The target is a NUDIX hydrolase from Bacillaceae, and the sequence may be one domain of it.

Target sequence: MRNRGAIVIIENGRVALIKRKKPNTTYYVFPGGGIEAGETPEQAAIREAYEELGVHVRIQRLLKVLDFNGKQYFFLADIIGGKFGTGTGEEYTHTSIERGTYEPIWIDIDDLPSLEVRPKEIAHIL

Starting nanobody, numbered sequentially along the chain: QVQLVESGGGLVQAGGSLRLSCAASGRTSDIYLMAWFRQAPGKEREFVAAVTRNGRTYYADSVKGRFTISRDNAKNTVFLQMNSLKPEDTAVYYCAAFLILRDGGTVSSYDYWGQGTQVTVSS

Predicted complex (target, then binder):
């Protein structure tokens, strides 16, 4: 069981996601990761936005908390700096066939129903 | 209610150094992030550096290696040490504090800004 902080960034009708492509599946997730010792959910979300997207964010508000395998906090946030797509997280440096690829991407919100976005509970409220 | 007061700006020759200070007062316990932004004439305000409550720091690429942000939690003061200054660093520097209040499952965010301090780097 692990609590996580995640980021929802919306600009110009598009949402920032991570595209995951493995040999037999393609799906999209919101940037985020586990809350480290000494972090609040907000601090974890800010750290993960930088690590996975290369952007600095400030939190707008808590959008939703989901309770599966720990508490998953989803924050609506605004980019205040950095350059989208320049993330340096370990996911970008350890690509393999089994792990697949990680691609930061802007997706039109109107396209979300046609894509496998996880968790769908968050995609549905956008 | 948070008030931010910047100080330490001024005129300096290229290659020189300045140290900016930002003192926060009021309800400061809920600040999760303090940051410096700057705005040059005719340009949009841009991010410079930030520090979280637990001490993580973040920098714009244009200032990495030259600027250092630090925080004195006991005094609720944030500093920006600016070394190897260049004419393109000339701007009004603003301190910002970003707060999250949690109240019975409700989360509210608040942004506070200082009035700014001028930094001018002559060639």
């Amino acid at each position: 069981m692990r609590n996580r902080g995640a980021i929802v960034i919306i600009e110009n009708g598009r949402v920032a996601l991570i595209k995951r492509k493995k040999p037999n599946t393609t799906y999209y997730v919101f940037p985020g990761g586990g809350i480290e010792a000494g972090e609040t959910p907000e601090q974890a979300a800010i750290r993960e936005a930088y690590e996975e997207l290369g952007v600095h964010v400030r939190i707008q508000r808590l959008l939703k908390v989901l309770d599966f395998n720990g508490k998953q906090y989803f924050f609506l946030a605004d980019i205040i700096g950095g350059k989208f797509g320049t993330g340096t997280g370990e996911e970008y440096t350890h690509t393999s066939i089994e792990r697949g690829t990680y691609e930061p991407i802007w997706i039109d919100i109107d396209d979300l129903p046609s894509l496998e976005v996880r968790p769908k509970e968050i995609a549905h409220i956008l | 209610q948070v008030q931010l007061v910047e100080s330490g700006g001024g005129l300096v020759q290229a290659g020189g150094s300045l140290r900016l200070s930002c003192a926060a007062s009021g309800r400061t316990s809920d600040i999760y992030l303090m940051a410096w932004f700057r705005q040059a004439p005719g340009k949009e305000r841009e991010f410079v550096a930030a520090v979280t409550r637990n001490g993580r720091t973040y920098y714009a690429d244009s200032v990495k290696g030259r600027f250092t942000i630090s925080r004195d939690n006991a005094k609720n003061t944030v500093f920006l040490q600016m070394n190897s200054l260049k004419p393109e660093d000339t701007a009004v520097y603003y301190c910002a504090a970003f707060l999250i209040l949690r109240d019975g499952g409700t989360v509210s965010s608040y942004d506070y800004w200082g009035q700014g301090t001028q930094v001018t780097v002559s060639s």

Every structure and binding effect described here is computed, not measured in a laboratory.

### Candidate 1: CDR1 and CDR3

The first reference is the starting nanobody. Three changes are made together: Leu33 to Glu in CDR1, and Phe98 to Tyr and Gly105 to Asp in CDR3. How does the candidate compare?

Prediction: it scores far below the reference, which stays as it is. In the reference, Leu33 only grazes the target's Val57 and Ile80, Phe98 packs against target Arg58, and Gly105 has no steady contact. The candidate's modelled placement is too uncertain to show new contacts. Two of the changes add negative charge, which may contribute, but the trial cannot say which change matters.

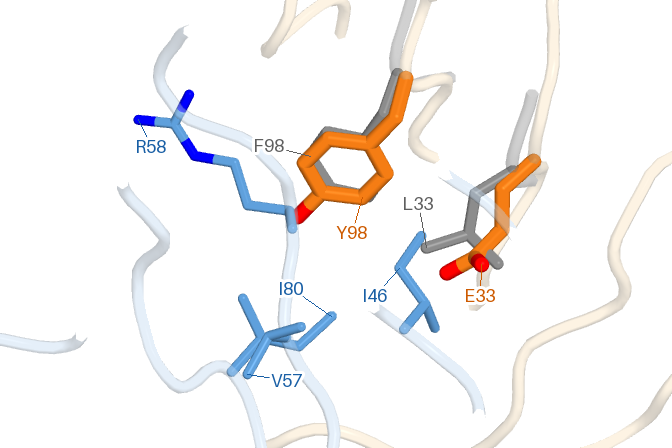
Close-up of Leu33 to Glu and Phe98 to Tyr laid onto the earlier pose, with old side chains gray, new ones orange and target residues Ile46, Val57, Arg58 and Ile80 blue. The close-ups each come from a single predicted structure, whose polar contacts are dashed; the text follows the consensus of the predictions, so the two can differ.

### Candidate 2: CDR1

Now a single change: Leu33 to Val. Does trimming this side chain slightly matter?

Prediction: the change is strongly deleterious, and the reference is kept. Both residues are hydrophobic, and Leu33 makes only slight contact with target Val57 and Ile80. So small a contact does not explain so large a predicted loss, and the model gives no dependable position for Val33.

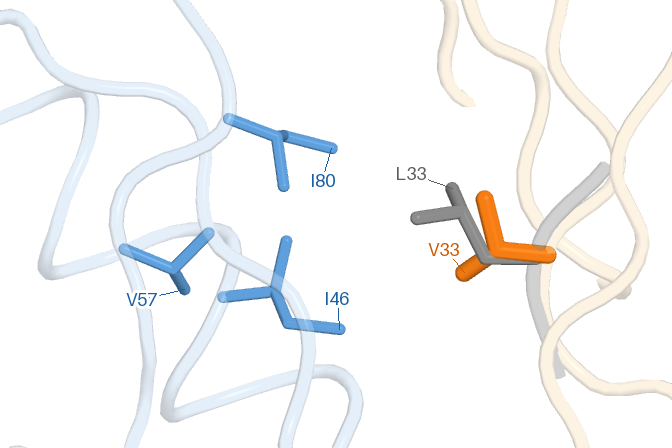
Close-up of Leu33 to Val laid onto the earlier pose, with target residues Ile46, Val57 and Ile80.

### Candidate 3: CDR1, CDR2 and CDR3

Leu33 to Glu and Phe98 to Tyr return, this time with Arg53 to Ala in CDR2 and with Gly105 left alone. What happens?

Prediction: the candidate is predicted to improve binding and becomes the reference, so all three changes carry forward. Glu33 now hydrogen-bonds to target His56, and Tyr98 packs on Ile80 as well as Arg58. Residue 53 touches target Gln43 only lightly before and after. Elsewhere, Arg56 loses its salt bridge with target Glu36. The added polar contact at His56 may help outweigh that loss, though the three changes are not separated.

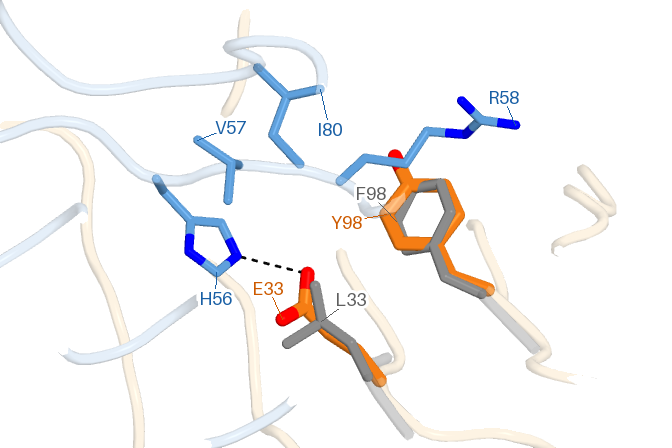
Close-up of Leu33 to Glu and Phe98 to Tyr, with target residues His56, Val57, Arg58 and Ile80.

### Candidate 4: CDR1, CDR2 and CDR3

Tyr32 to Lys, Tyr58 to Gln and Ile100 to Arg are made together. Can polar side chains serve at these three positions?

Prediction: the set is predicted to destabilize the complex severely, and the reference stands. Tyr32 packs on target Ile46 and Ile59, and its side chain hydrogen-bonds to the backbone of Ile59. Tyr58 packs on Ile46, Tyr50 and His56, while Ile100 lies against Glu42 and Ile59. Replacing two aromatic rings and a hydrophobic side chain probably costs packing, but the shares are unknown.

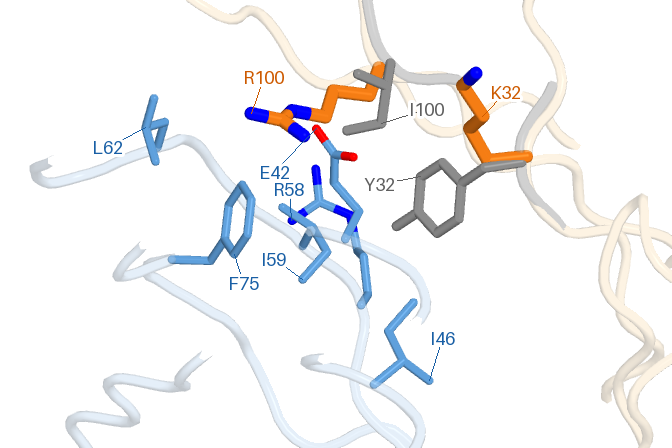
Close-up of Tyr32 to Lys and Ile100 to Arg laid onto the earlier pose, with target residues Glu42, Ile46, Arg58, Ile59, Leu62 and Phe75.

### Candidate 5: CDR1

Tyr32 to Trp is tried alone. Is one aromatic residue as good as another here?

Prediction: no; the candidate scores far below the reference, which is retained. Tyr32 combines packing on target Ile46 and Ile59 with a side-chain hydrogen bond to the backbone of Ile59. Trp is aromatic too, but it is bulkier and lacks the hydroxyl, so it may not replace both roles.

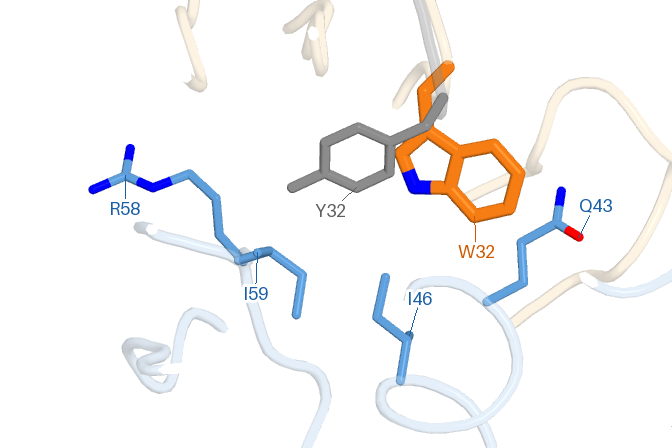
Close-up of Tyr32 to Trp, with target residues Gln43, Ile46, Arg58 and Ile59.

### Candidate 6: CDR2

Tyr58 to Lys is the only change. What does a long, charged chain do in place of the ring?

Prediction: it is predicted to impair binding greatly, and the reference is unchanged. Tyr58 rests against target Ile46 and Tyr50 on a helix and His56 on a strand. Lys has no aromatic ring and carries a charge, so it is likely a poor substitute in this packing.

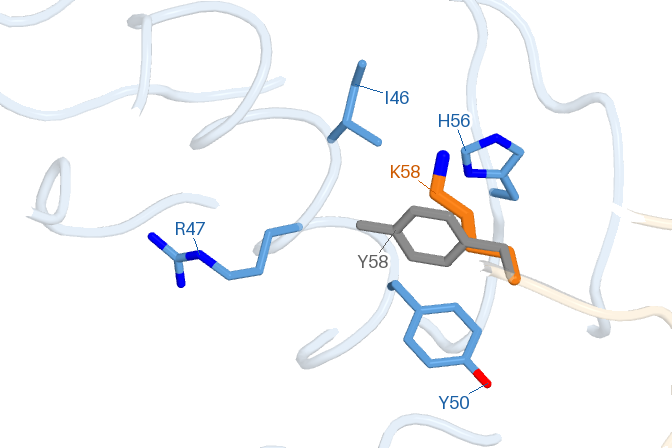
Close-up of Tyr58 to Lys laid onto the earlier pose, with target residues Ile46, Arg47, Tyr50 and His56.

### Candidate 7: CDR3

Three CDR3 changes come together: Ile100 to Val, Ser108 to His and Asp111 to Glu. Two of them look conservative. Is the set tolerated?

Prediction: it is strongly deleterious, so none of the changes is kept. Ile100 packs on target Glu42 and Ile59, Asp111 forms a salt bridge with Arg58, and Ser108 has no steady contact. Glu keeps the charge of Asp but is longer, and Val is smaller than Ile; changes in size may matter, though no single change can be blamed.

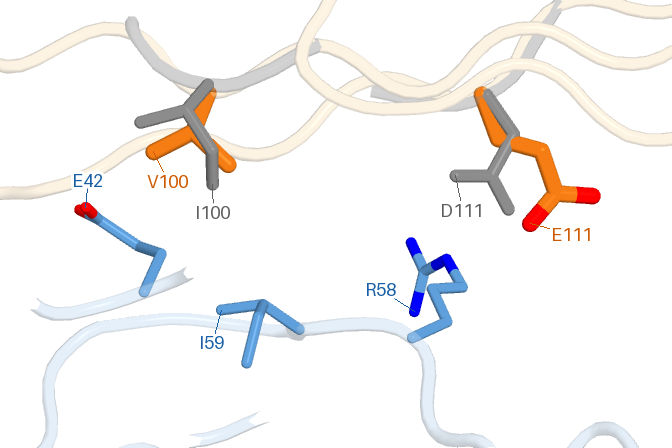
Close-up of Ile100 to Val and Asp111 to Glu laid onto the earlier pose, with target residues Glu42, Arg58 and Ile59.

### Candidate 8: CDR3

Asp111 to Asn stands alone. The two side chains are nearly the same size, but only Asp is charged. Does the charge matter?

Prediction: the change is predicted to destabilize the complex by a large margin, and Asp111 stays. In the reference it both packs on target Arg58 and forms a salt bridge with it. Neutral Asn cannot form that salt bridge, which is the likely reason for the loss.

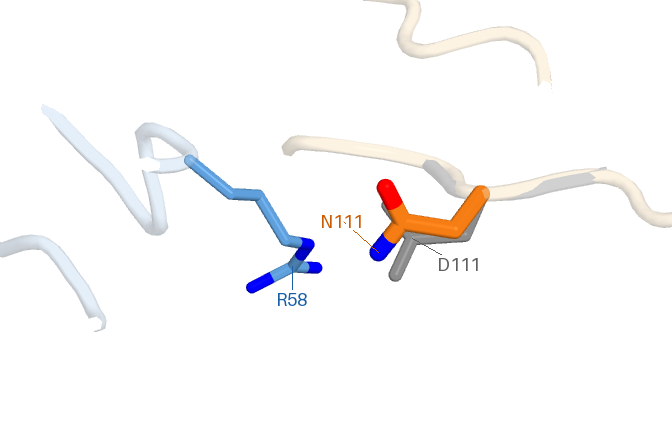
Close-up of Asp111 to Asn laid onto the earlier pose, with target residue Arg58.

### Candidate 9: CDR3

Next door, Tyr110 to Glu is tried by itself. What follows from adding a negative charge here?

Prediction: the change is beneficial, and Glu110 joins the reference. Neither Tyr110 nor Glu110 has a steady contact with the target, so local contacts do not explain the gain. Elsewhere, the binder's Asn54 in CDR2 gains a hydrogen bond to target Gln43, but whether the change at 110 causes this is unclear.

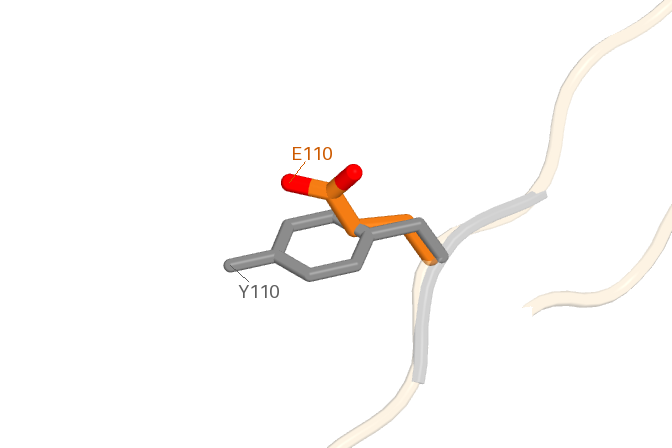
Close-up of Tyr110 to Glu, where no target residue is close enough to be drawn.

### Candidate 10: CDR2 and CDR3

Tyr58 to Leu, Ile100 to Val and Asp111 to Tyr are combined. Can greasy or aromatic residues fill these places?

Prediction: the candidate scores far below the reference, and all three changes are dropped. Leu58 is hydrophobic but has no ring to place against target Ile46, Tyr50 and His56. Tyr111 lacks the negative charge that pairs with Arg58. Either loss could contribute, as could the smaller Val100.

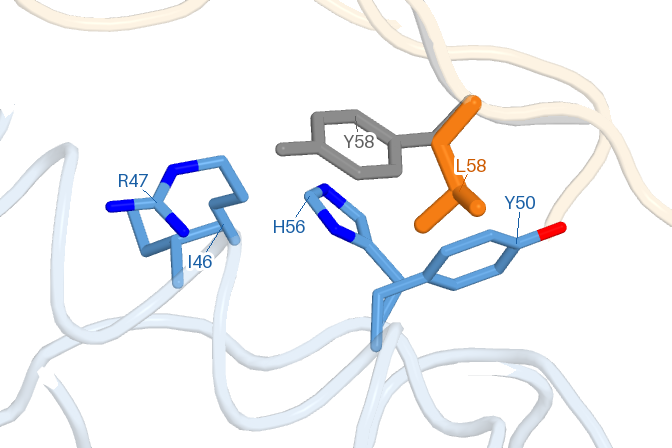
Close-up of Tyr58 to Leu laid onto the earlier pose, with target residues Ile46, Arg47, Tyr50 and His56.

### Candidate 11: CDR2 and CDR3

Ala50 to Thr, Asn54 to Tyr and Arg102 to Tyr are made at once. How does the reference's polar network respond?

Prediction: the set is predicted to impair binding severely, and the reference remains. Ala50 packs on target His56, Asn54 packs on and hydrogen-bonds to Gln43, and Arg102 forms a salt bridge with Glu42. Tyr102 has no positive charge to keep that bridge, a plausible part of the loss, but the changes are not tested apart.

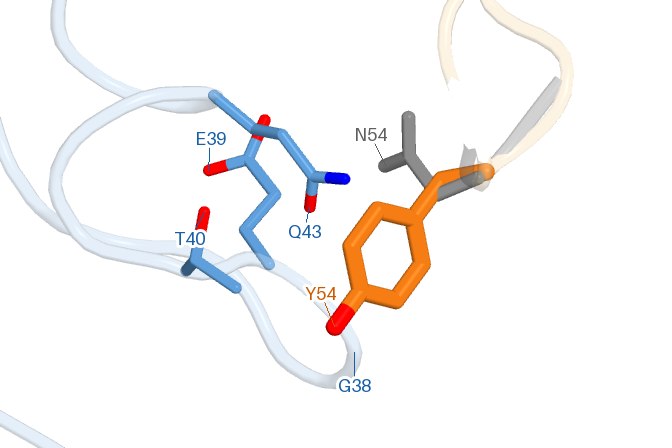
Close-up of Asn54 to Tyr laid onto the earlier pose, with target residues Gly38, Glu39, Thr40 and Gln43.

### Candidate 12: CDR1, CDR2 and CDR3

Glu33 to Pro, Ala53 to Arg and Tyr98 to Leu revisit three positions already changed. Arg53 restores the starting residue. Where does this lead?

Prediction: the combination is strongly deleterious, and the reference holds. Glu33 packs on and hydrogen-bonds to target His56, while Tyr98 packs on Arg58 and Ile80. The side chain of Pro cannot make that hydrogen bond, and Leu has no ring, so both may contribute.

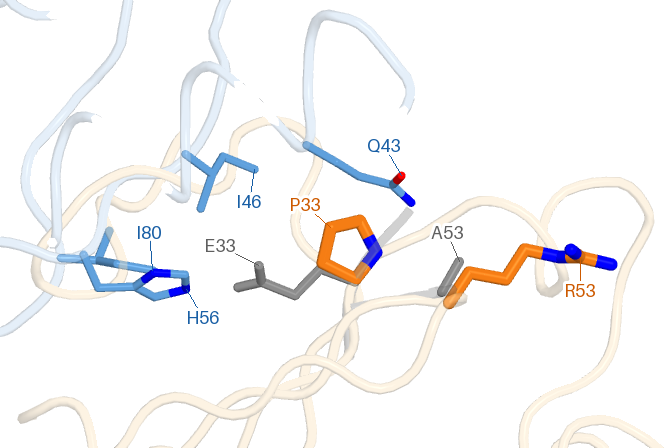
Close-up of Glu33 to Pro and Ala53 to Arg laid onto the earlier pose, with target residues Gln43, Ile46, His56 and Ile80.

### Candidate 13: CDR1, CDR2 and CDR3

Tyr32 to Glu, Tyr58 to Arg and Ser109 to Phe are introduced together. What is the combined effect?

Prediction: the complex is predicted to be heavily destabilized, and nothing carries forward. Besides the two Tyr contacts, the reference has Ser109 hydrogen-bonding through its side chain to target Arg58 and to the backbone of Ile59 and Gln60, plus a backbone-to-backbone bond with Gln60. Phe is bulky and has no hydroxyl, so the side-chain bonds would go, but the aromatic losses are mixed in.

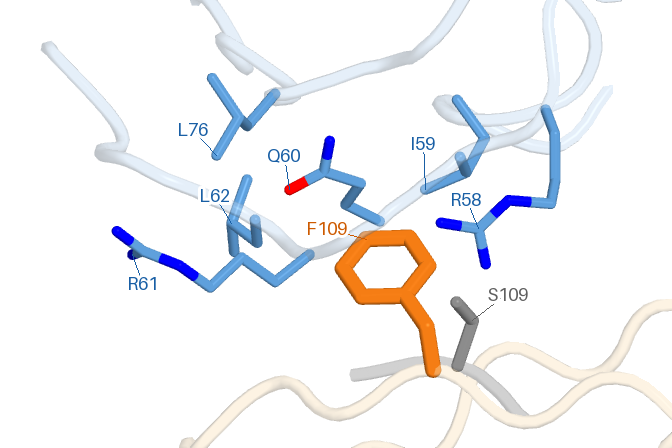
Close-up of Ser109 to Phe laid onto the earlier pose, with target residues Arg58, Ile59, Gln60, Arg61, Leu62 and Leu76.

### Candidate 14: CDR1, CDR2 and CDR3

Tyr32 to His, Ala50 to Trp and Val107 to Ala alter size at three positions. Does the interface absorb them?

Prediction: the candidate scores far below the reference, which is kept. Ala50 sits against target His56, where a large Trp may crowd. Val107 packs on Leu62 and shares a backbone-to-backbone hydrogen bond with it; Ala offers less hydrophobic surface. The trial does not rank these effects.

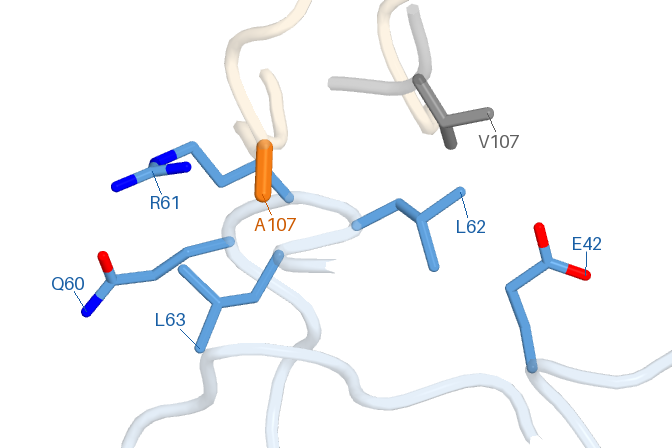
Close-up of Val107 to Ala laid onto the earlier pose, with target residues Glu42, Gln60, Arg61, Leu62 and Leu63.

### Candidate 15: CDR2

Tyr58 to Val is a single change. Is a small hydrophobic side chain enough here?

Prediction: it is predicted to impair binding by a wide margin, so Tyr58 remains. Val is hydrophobic, but it is much smaller than Tyr and has no ring to cover target Ile46, Tyr50 and His56, which probably explains the loss.

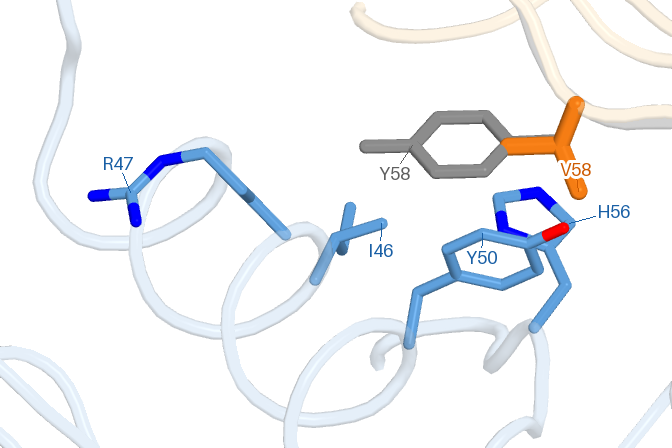
Close-up of Tyr58 to Val laid onto the earlier pose, with target residues Ile46, Arg47, Tyr50 and His56.

### Candidate 16: CDR1, CDR2 and CDR3

Glu33 to Ser is combined with Ala53 to Arg and Tyr98 to Leu. Does a small polar residue at 33 suit this set?

Prediction: the set is strongly deleterious, and the reference is unaltered. Ser is polar but shorter than Glu and uncharged, so it may not reach target His56 as Glu33 does. Candidate 12 shares the other two changes, so position 33 cannot be singled out.

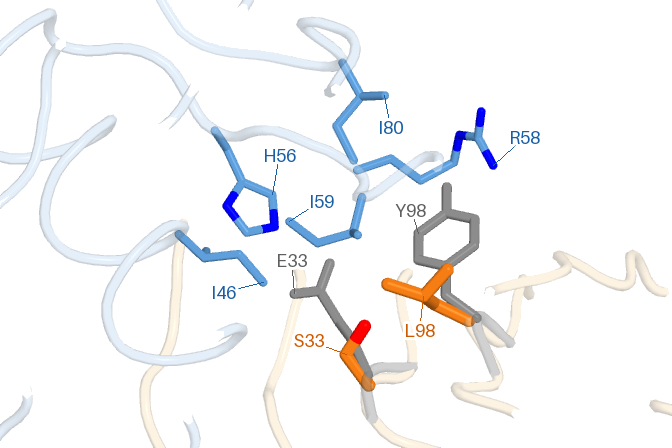
Close-up of Glu33 to Ser and Tyr98 to Leu laid onto the earlier pose, with target residues Ile46, His56, Arg58, Ile59 and Ile80.

### Candidate 17: CDR3

Val107 to Glu is made alone. What does a charge do at this position?

Prediction: the change is predicted to destabilize the complex greatly, and Val107 is retained. The model places the binder differently on the target, and Glu107 has no steady contact there. A charged side chain is a poor match for hydrophobic Leu62, which likely disfavors the original arrangement.

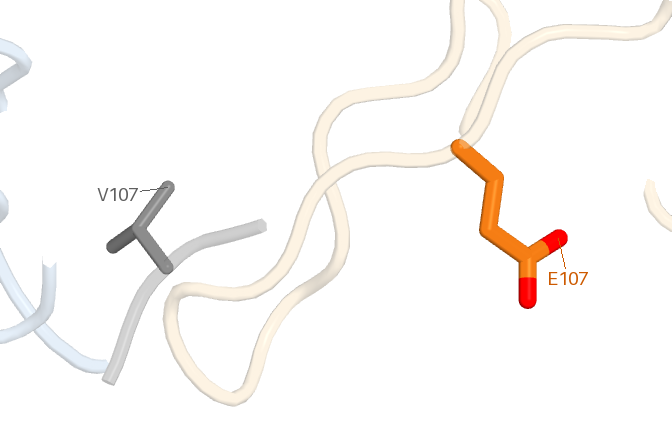
Close-up of Val107 to Glu, with the old binder laid onto the new pose and no target residue close enough to be drawn.

### Candidate 18: CDR1, CDR2 and CDR3

Glu33 to Thr, Arg56 to Gly and Arg102 to Ser are made together. How much do these side chains matter as a group?

Prediction: a great deal; the candidate scores far below the reference. Glu33 contacts target His56, Arg56 packs on Arg47, and Arg102 forms a salt bridge with Glu42. All three replacements are smaller and uncharged, so lost polar contacts are a reasonable explanation, without showing which counts most.

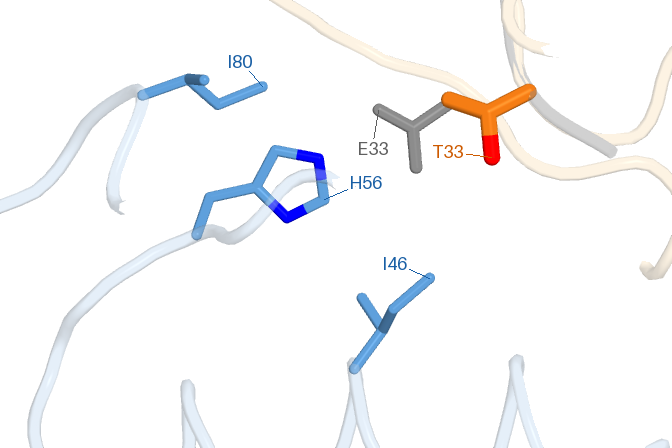
Close-up of Glu33 to Thr laid onto the earlier pose, with target residues Ile46, His56 and Ile80.

### The overall best

The best design is the reference set by candidate 9. It carries Leu33 to Glu, Arg53 to Ala, Phe98 to Tyr and Tyr110 to Glu, and is predicted to score far above the start, with moderate confidence in its modelled interface.

Final sequence: QVQLVESGGGLVQAGGSLRLSCAASGRTSDIYEMAWFRQAPGKEREFVAAVTANGRTYYADSVKGRFTISRDNAKNTVFLQMNSLKPEDTAVYYCAAYLILRDGGTVSSEDYWGQGTQVTVSS

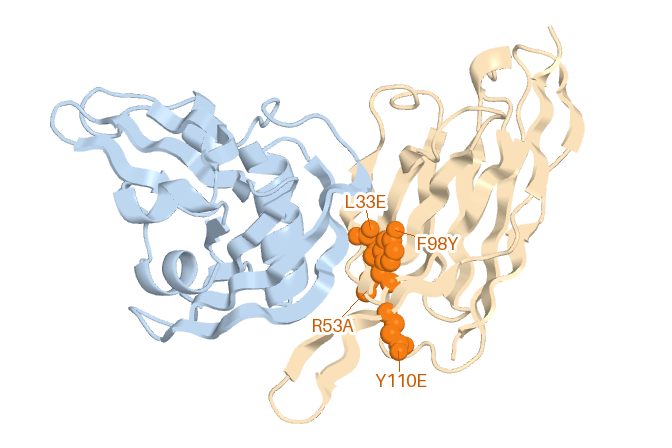
The whole final complex, with the target pale blue, the binder pale orange and the side chains that differ from the start shown as orange spheres.

### What this target wants from a binder

The predictions most clearly favor Tyr at 58, against target Ile46, Tyr50 and His56: Lys and Val each fail alone, and Gln, Leu and Arg fail in combinations. They also favor Tyr at 32, where even Trp scores far lower. Asp111 should keep its negative charge for target Arg58; Glu fares badly too, but only alongside other changes. Position 107 calls for a hydrophobic side chain beside Leu62, and Val is the safest choice.

Other preferences are less certain because changes came together. Glu33 facing His56, Tyr98 over Arg58 and Ile80, Ile100 near Ile59, Ser109 along the Arg58 to Gln60 strand, and Arg102 paired with Glu42 all look worth keeping, as do small Ala50 and polar Asn54. Glu110 is favored for reasons the contacts do not show. Framework Phe37 and Phe47 also pack on the target, but were never varied.

The predictions advise against removing the rings at 32 and 58, neutralizing Asp111, or placing a charge at 107.